Client: A lysine on a loop of my target, bacterial excinuclease ABC subunit C, meets an aspartate from my antibody Fv. What else makes up the site?

The target is: MYDVYILQSKTSHRYYAGSTQDLANRFDEHNRGESRSTRSGIPWVVVQVEHFETRAEAMAQEKRIKSRGIARYLAGVGKQPG

The starting design is: VH: EVQLVESGGSVVQPGRALRLSCAASGITIEYGAAYWVRQAPGKGLEWLGVILLFTGNPYYADSVKGRFTISRDNSKNTLYLQMNSLRIEDTAVYYCAKDYIIRSGTVEYEVVWGQGTTVTVSS VL: QSVLTQPRSVSGSPGQSVTISCTGTSSDIGGYNYVSWYQQHPGKAPKFMIYDVSKRASGVPDRFSGSKSGNTASLIISGLQAEDEADYYCSSYAGDGISVFGGGTQLTVL

Consultant: That pair is target Lys10 and VH Asp99, joined by a salt bridge. VL covers the neighbouring Thr11, Ser12 and His13, while VH spans the strand from Val46 to Gln48 and the helices bearing Phe27 and Leu74. Binder residues always carry VH or VL here, and the rest are the target's. Numbering runs sequentially along each chain, without an antibody scheme. All structures and binding effects are computed predictions, not measurements.

Client: Does the VH p.Tyr109Val mutant hold the target more tightly?

Consultant: Seemingly not; its predicted grip loosens. VH Tyr109, in CDR-H3, hydrogen-bonds to Lys10 and rests against His13. The mutant cannot be placed reliably, but valine has neither the hydroxyl nor the reach, which probably costs both contacts.

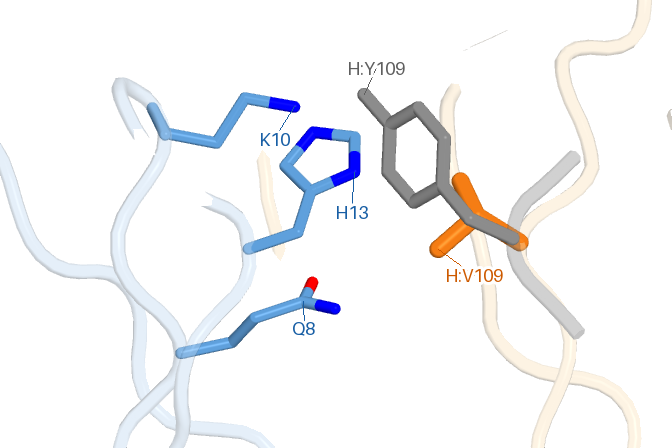
VH p.Tyr109Val near Gln8, Lys10 and His13, with the old side chain gray, the new one orange and target residues blue. Each close-up shows one of several predicted models, with close polar atoms joined by dashes; some don't hold up in repeat predictions, and the text doesn't count them.

Client: How does VH p.Arg103Tyr affect the thermodynamic favourability of binding?

Consultant: It is predicted to go down. VH Arg103, also in CDR-H3, hydrogen-bonds to Gln48 and lies against Leu74. Tyrosine yields no dependable structure; a rigid ring may be unable to serve both partners as flexible arginine does.

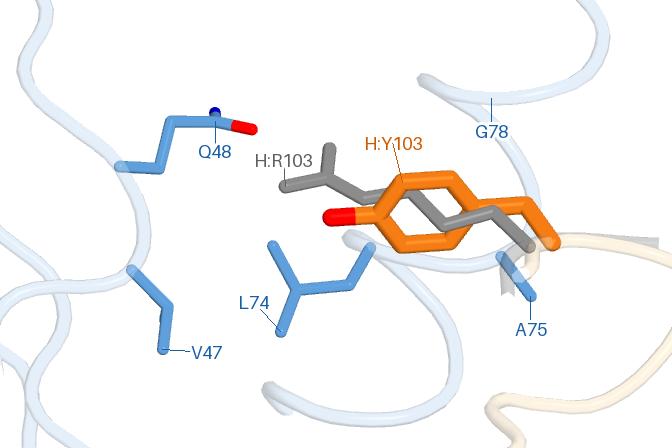
VH p.Arg103Tyr near Val47, Gln48 and Leu74.

Client: Give me a call on VH p.Tyr109Pro: keep, cut, or indifferent?

Consultant: Cut; modelled binding worsens. The new geometry is uncertain, but proline cannot replace the tyrosine's bond to Lys10, and its constrained backbone could distort the loop.

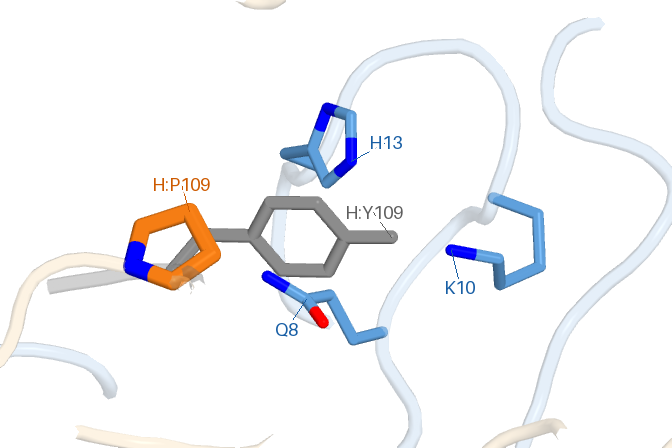
VH p.Tyr109Pro laid onto the earlier pose, near Gln8, Lys10 and His13.

Client: Does VH p.Ala33Trp with VH p.Ile101Glu give a tighter hold?

Consultant: Seemingly not; the computed hold weakens. VH Ala33 in CDR-H1 touches Lys10, and VH Ile101 in CDR-H3 touches Val47. Neither replacement has a trustworthy position. Tryptophan may crowd the lysine, or glutamate may bury a charge against valine; this mutant cannot separate the two.

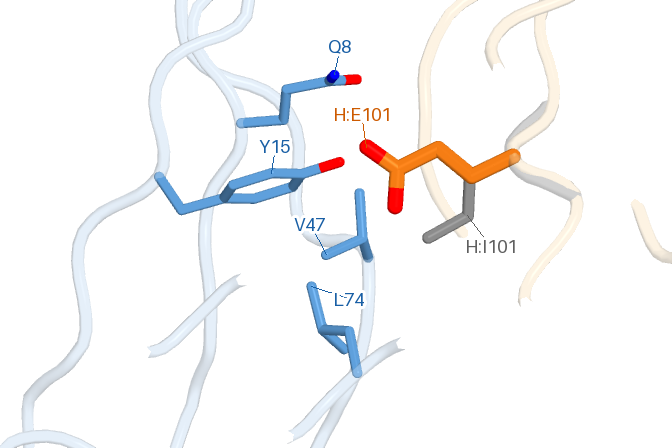
VH p.Ile101Glu laid onto the earlier pose, near Tyr15, Val47 and Leu74.

Client: What happens to favourability with VH p.Ala33Ile plus VL p.Tyr93Trp?

Consultant: It falls in the prediction. VL Tyr93, in CDR-L3, sits against Thr11 and Pro43 and hydrogen-bonds to the Ile42 backbone. With the mutant's arrangement unresolved, I can only suspect the lost hydroxyl, the added bulk beside Lys10, or both.

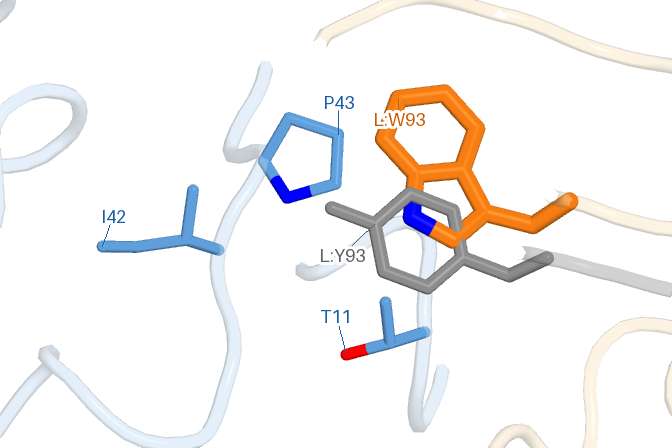
VL p.Tyr93Trp near Thr11, Ile42 and Pro43.

Client: What is your call on VH p.Tyr31Leu with VL p.Asp96Phe?

Consultant: Keep; predicted binding improves, and both edits enter the working design. In CDR-H1, VH Leu31 retains the tyrosine's packing against Val46 and Val47, a natural match for leucine, but gives up Val49. VL position 96, in CDR-L3, has no lasting target contact before or after. Elsewhere, VH Arg103 gains a hydrogen bond to the Val47 backbone and VL Tyr32 meets Thr11, while VH Ala33 leaves Lys10. The interface may settle differently, and neither edit can claim the credit alone.

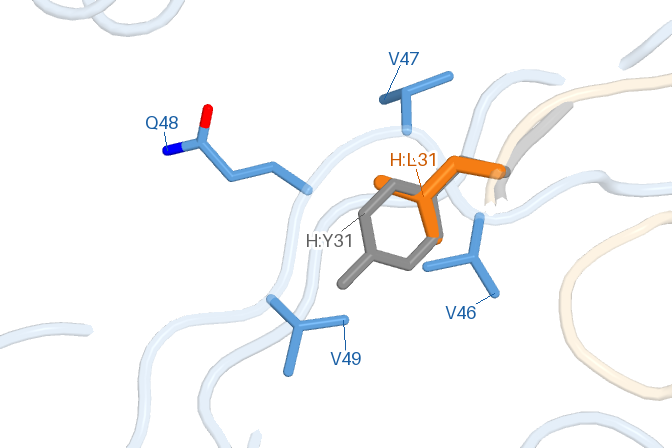
VH p.Tyr31Leu near Val46, Val47 and Val49.

Client: Does VH p.Asn57His with VH p.Arg103Gly grip more tightly than that working design?

Consultant: Seemingly not; the modelled grip slackens. VH Asn57, in CDR-H2, hydrogen-bonds to Asp28, while VH Arg103 bonds to Val47 and Gln48 and leans on Leu74 and Gly78. No reliable complex emerges. Removing the arginine side chain is a plausible cause, though the histidine may contribute.

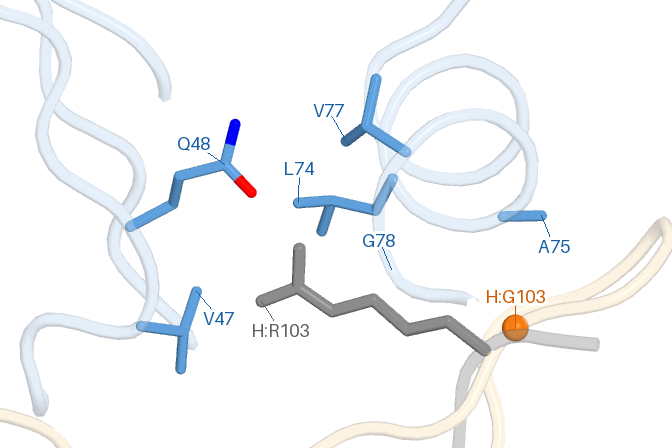
VH p.Arg103Gly near Val47, Gln48, Leu74 and Gly78.

Client: How does favourability respond to VH p.Gly105His?

Consultant: It is essentially unaffected in the prediction, so glycine stays. This CDR-H3 position grazes Ala75, and histidine only brushes Ala75 and Lys79, apparently too lightly to matter.

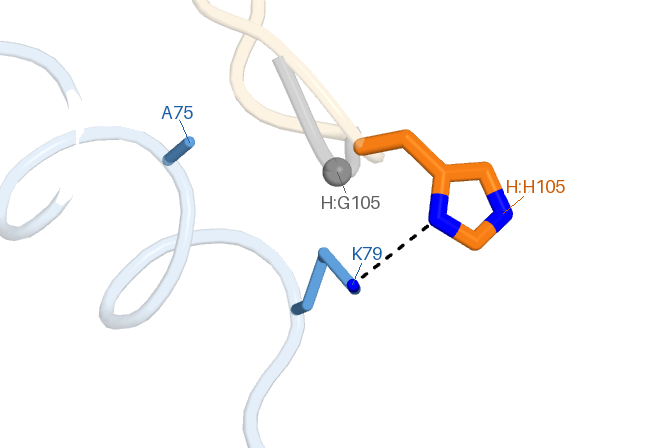
VH p.Gly105His near Ala75 and Lys79.

Client: Keep, cut, or indifferent on VH p.Arg103Tyr, now in the present working design?

Consultant: Cut; computed binding worsens sharply. Tyrosine again has no credible placement. The arginine now bonds to the Val47 backbone as well as Gln48, so there may be more to lose.

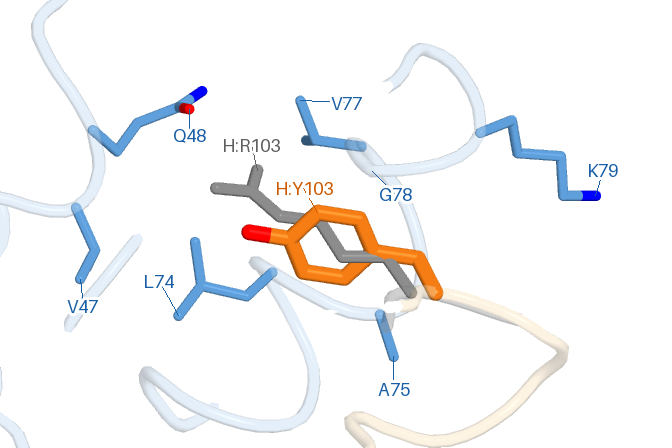
VH p.Arg103Tyr near Val47, Gln48, Leu74 and Lys79.

Client: Does the VH p.Thr106Ile mutant hold on more tightly?

Consultant: Seemingly not; its expected grip stays similar, and threonine remains. Either side chain at this CDR-H3 position merely skims Ala75, so the extra hydrophobic surface probably finds little to cover.

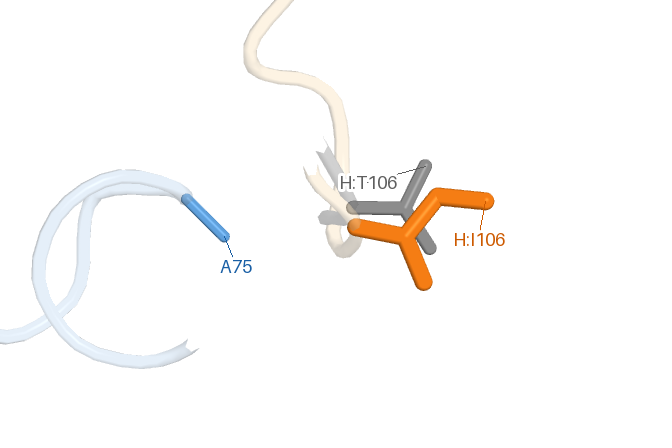
VH p.Thr106Ile near Ala75.

Client: How favourable is binding with VH p.Gly32Trp and VL p.Asp52Arg?

Consultant: Far less so, by prediction. VH Gly32 in CDR-H1 forms a backbone-to-backbone hydrogen bond with Val46, and VL Asp52 in CDR-L2 touches and hydrogen-bonds to His13. The mutant has no convincing fit. Tryptophan could hold the backbones apart, and arginine puts a long positive group where a short acceptor suits the histidine. Either might be responsible.

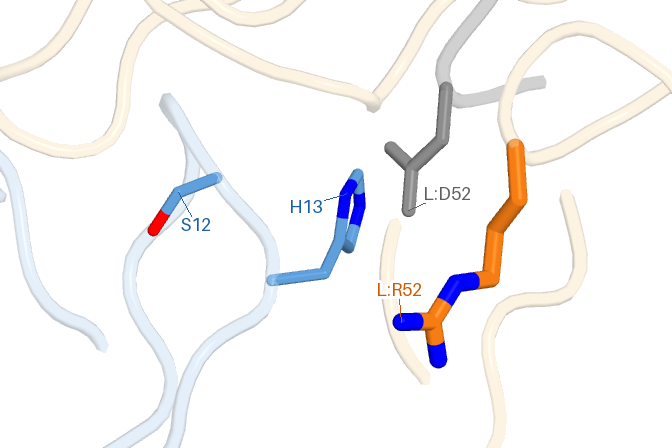
VL p.Asp52Arg laid onto the earlier pose, near Ser12 and His13.

Client: What is the verdict on VH p.Tyr109Lys?

Consultant: Cut; predicted binding is much worse. Its structure is uncertain, but lysine removes the ring against His13 and could repel Lys10. Since valine and proline also lose ground, the shared problem is probably the missing tyrosine contacts.

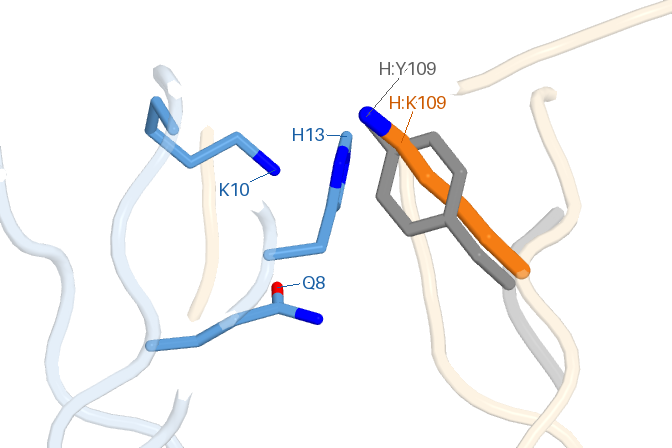
VH p.Tyr109Lys laid onto the earlier pose, near Gln8, Lys10 and His13.

Client: Does VH p.Ile101Leu tighten the hold?

Consultant: Seemingly yes; the modelled hold is firmer, and leucine joins the working design. VH Ile101 by now only grazes Gln8, Tyr15, Val47 and Leu74, whereas VH Leu101 settles against Val47. The two are the same size, so moving the branch farther from the backbone probably improves the fit.

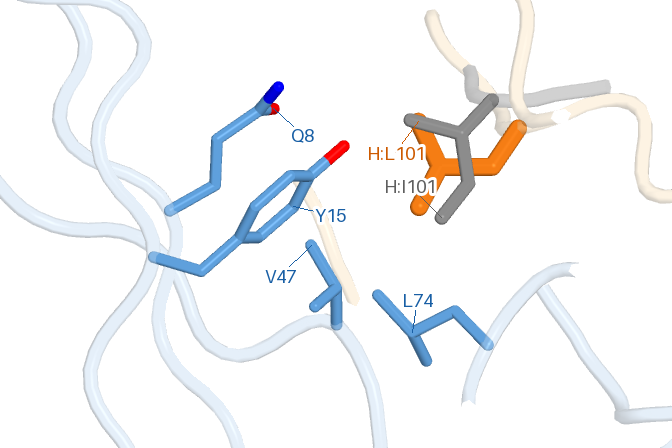
VH p.Ile101Leu near Gln8, Tyr15, Val47 and Leu74.

Client: What do VH p.Arg103Leu and VH p.Tyr109Asn together do to favourability?

Consultant: It is computed to drop. VH Leu103 preserves the packing against Leu74 but loses the hydrogen bond to Gln48. VH Asn109 loses the bond to Lys10 and scarcely reaches Gln8. A new backbone hydrogen bond between VH Gly105 and Ala75 apparently cannot compensate, though each edit's share is unknown.

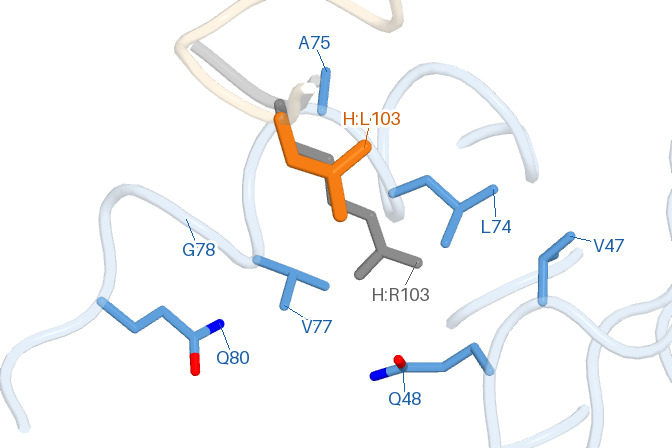
VH p.Arg103Leu near Gln48, Leu74 and Ala75.

Client: Give me a call on VH p.Leu31Phe with VH p.Val107Thr.

Consultant: Cut; expected binding worsens greatly. VH Leu31 covers Val46 and Val47, and VH Val107 in CDR-H3 covers Leu74 and Ala75. The new contacts cannot be established. Threonine brings a hydroxyl to a nonpolar patch, and phenylalanine may fit the strand less well, but the effects are entangled.

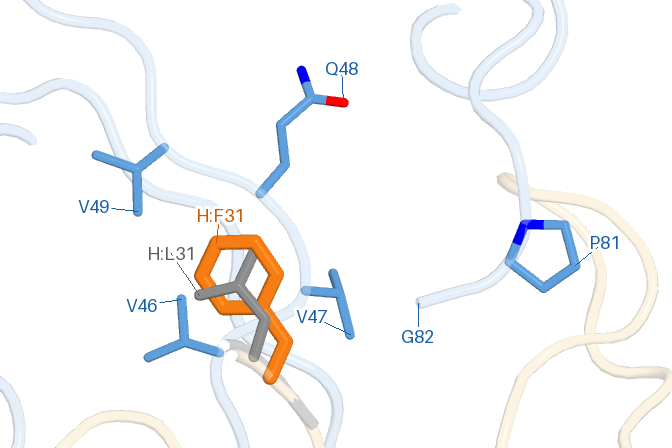
VH p.Leu31Phe near Val46, Val47 and Pro81.

Client: Does the VL p.Tyr34Ser mutant grip more tightly?

Consultant: Seemingly yes; its predicted grip is far tighter, and the working design takes the serine. In CDR-L1, VL Tyr34 lies against Lys10 and Thr11. VL Ser34 keeps only Thr11, while the framework residue VL Tyr51 regains contact with His13. A smaller side chain may let the target loop seat better, although the contacts alone do not explain so large a gain.

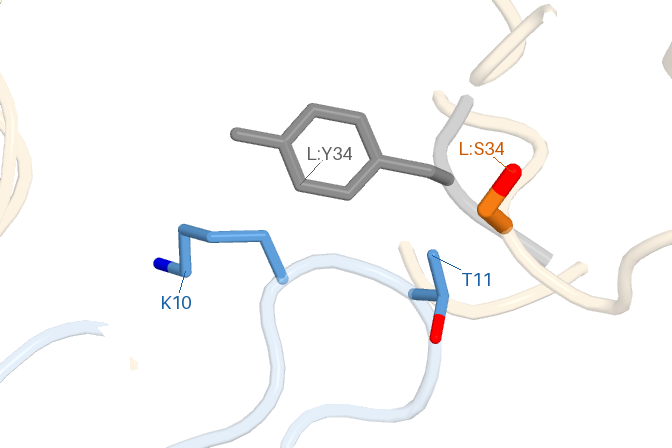
VL p.Tyr34Ser near Lys10 and Thr11.

Client: How is favourability affected by VH p.Thr55Asn with VL p.Tyr32Trp?

Consultant: It goes up in the prediction, and both are carried forward. In CDR-H2, VH Thr55 touches Ala24 and Phe27; VH Asn55 keeps Phe27 and hydrogen-bonds to Asp28, a good partner for its amide. VH Asn57 loses its own bond to Asp28, and VH Phe54 gains packing against Phe27. In CDR-L1, VL Trp32 meets Thr11 as the tyrosine does. The benefit could come from either chain.

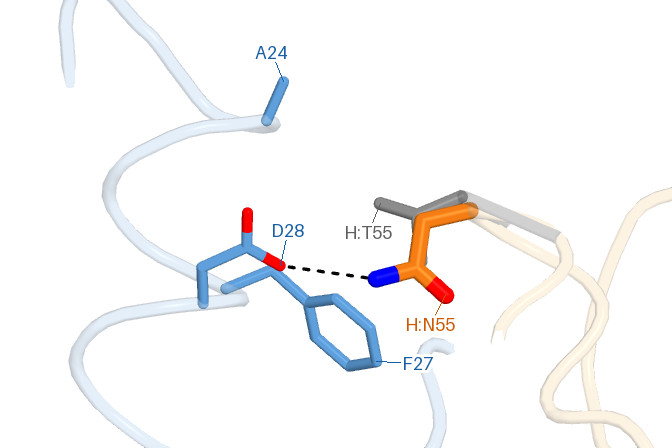
VH p.Thr55Asn near Ala24, Phe27 and Asp28.

Client: Which design comes out best overall?

Consultant: The one carrying VH p.Tyr31Leu, p.Thr55Asn and p.Ile101Leu, with VL p.Tyr32Trp, p.Tyr34Ser and p.Asp96Phe. It is predicted to bind far better than the start, and its interface is modelled with confidence.

Its sequence is: VH: EVQLVESGGSVVQPGRALRLSCAASGITIELGAAYWVRQAPGKGLEWLGVILLFNGNPYYADSVKGRFTISRDNSKNTLYLQMNSLRIEDTAVYYCAKDYLIRSGTVEYEVVWGQGTTVTVSS VL: QSVLTQPRSVSGSPGQSVTISCTGTSSDIGGWNSVSWYQQHPGKAPKFMIYDVSKRASGVPDRFSGSKSGNTASLIISGLQAEDEADYYCSSYAGFGISVFGGGTQLTVL

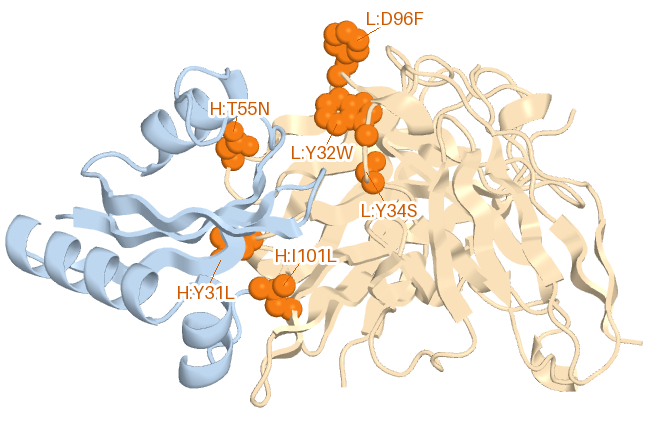
The whole final complex, target pale blue and binder pale orange, with side chains that differ from the start as orange spheres.

Client: So what does this target want from a binder?

Consultant: Around the lysine loop, the predictions favour an acid and a tyrosine hydroxyl for Lys10, from VH Asp99 and VH Tyr109. His13 meets VL Asp52 and VL Tyr51. Thr11 takes aromatic packing from VL Trp32 and VL Tyr93, with small serine preferred to tyrosine at VL position 34.

Along the strand, they favour aliphatic cover for Val46 and Val47 from VH Leu31 and VH Leu101, with VH Gly32 pairing backbone to backbone. VH Arg103 supplies a long hydrogen-bond donor for Gln48 and shares Leu74 with nonpolar VH Val107. On the other helix, VH Leu52 and VH Phe54 give Phe27 hydrophobic partners, and VH Asn55 offers Asp28 an amide.

The predictions argue most directly against replacing VH Arg103 or VH Tyr109. Paired edits suggest, less firmly, avoiding bulk at VH positions 32 and 33, charge at VH 101, polarity at VH 107 and a positive residue at VL 52. The edits at VH 105 and 106, which hardly reach the target, make little predicted difference.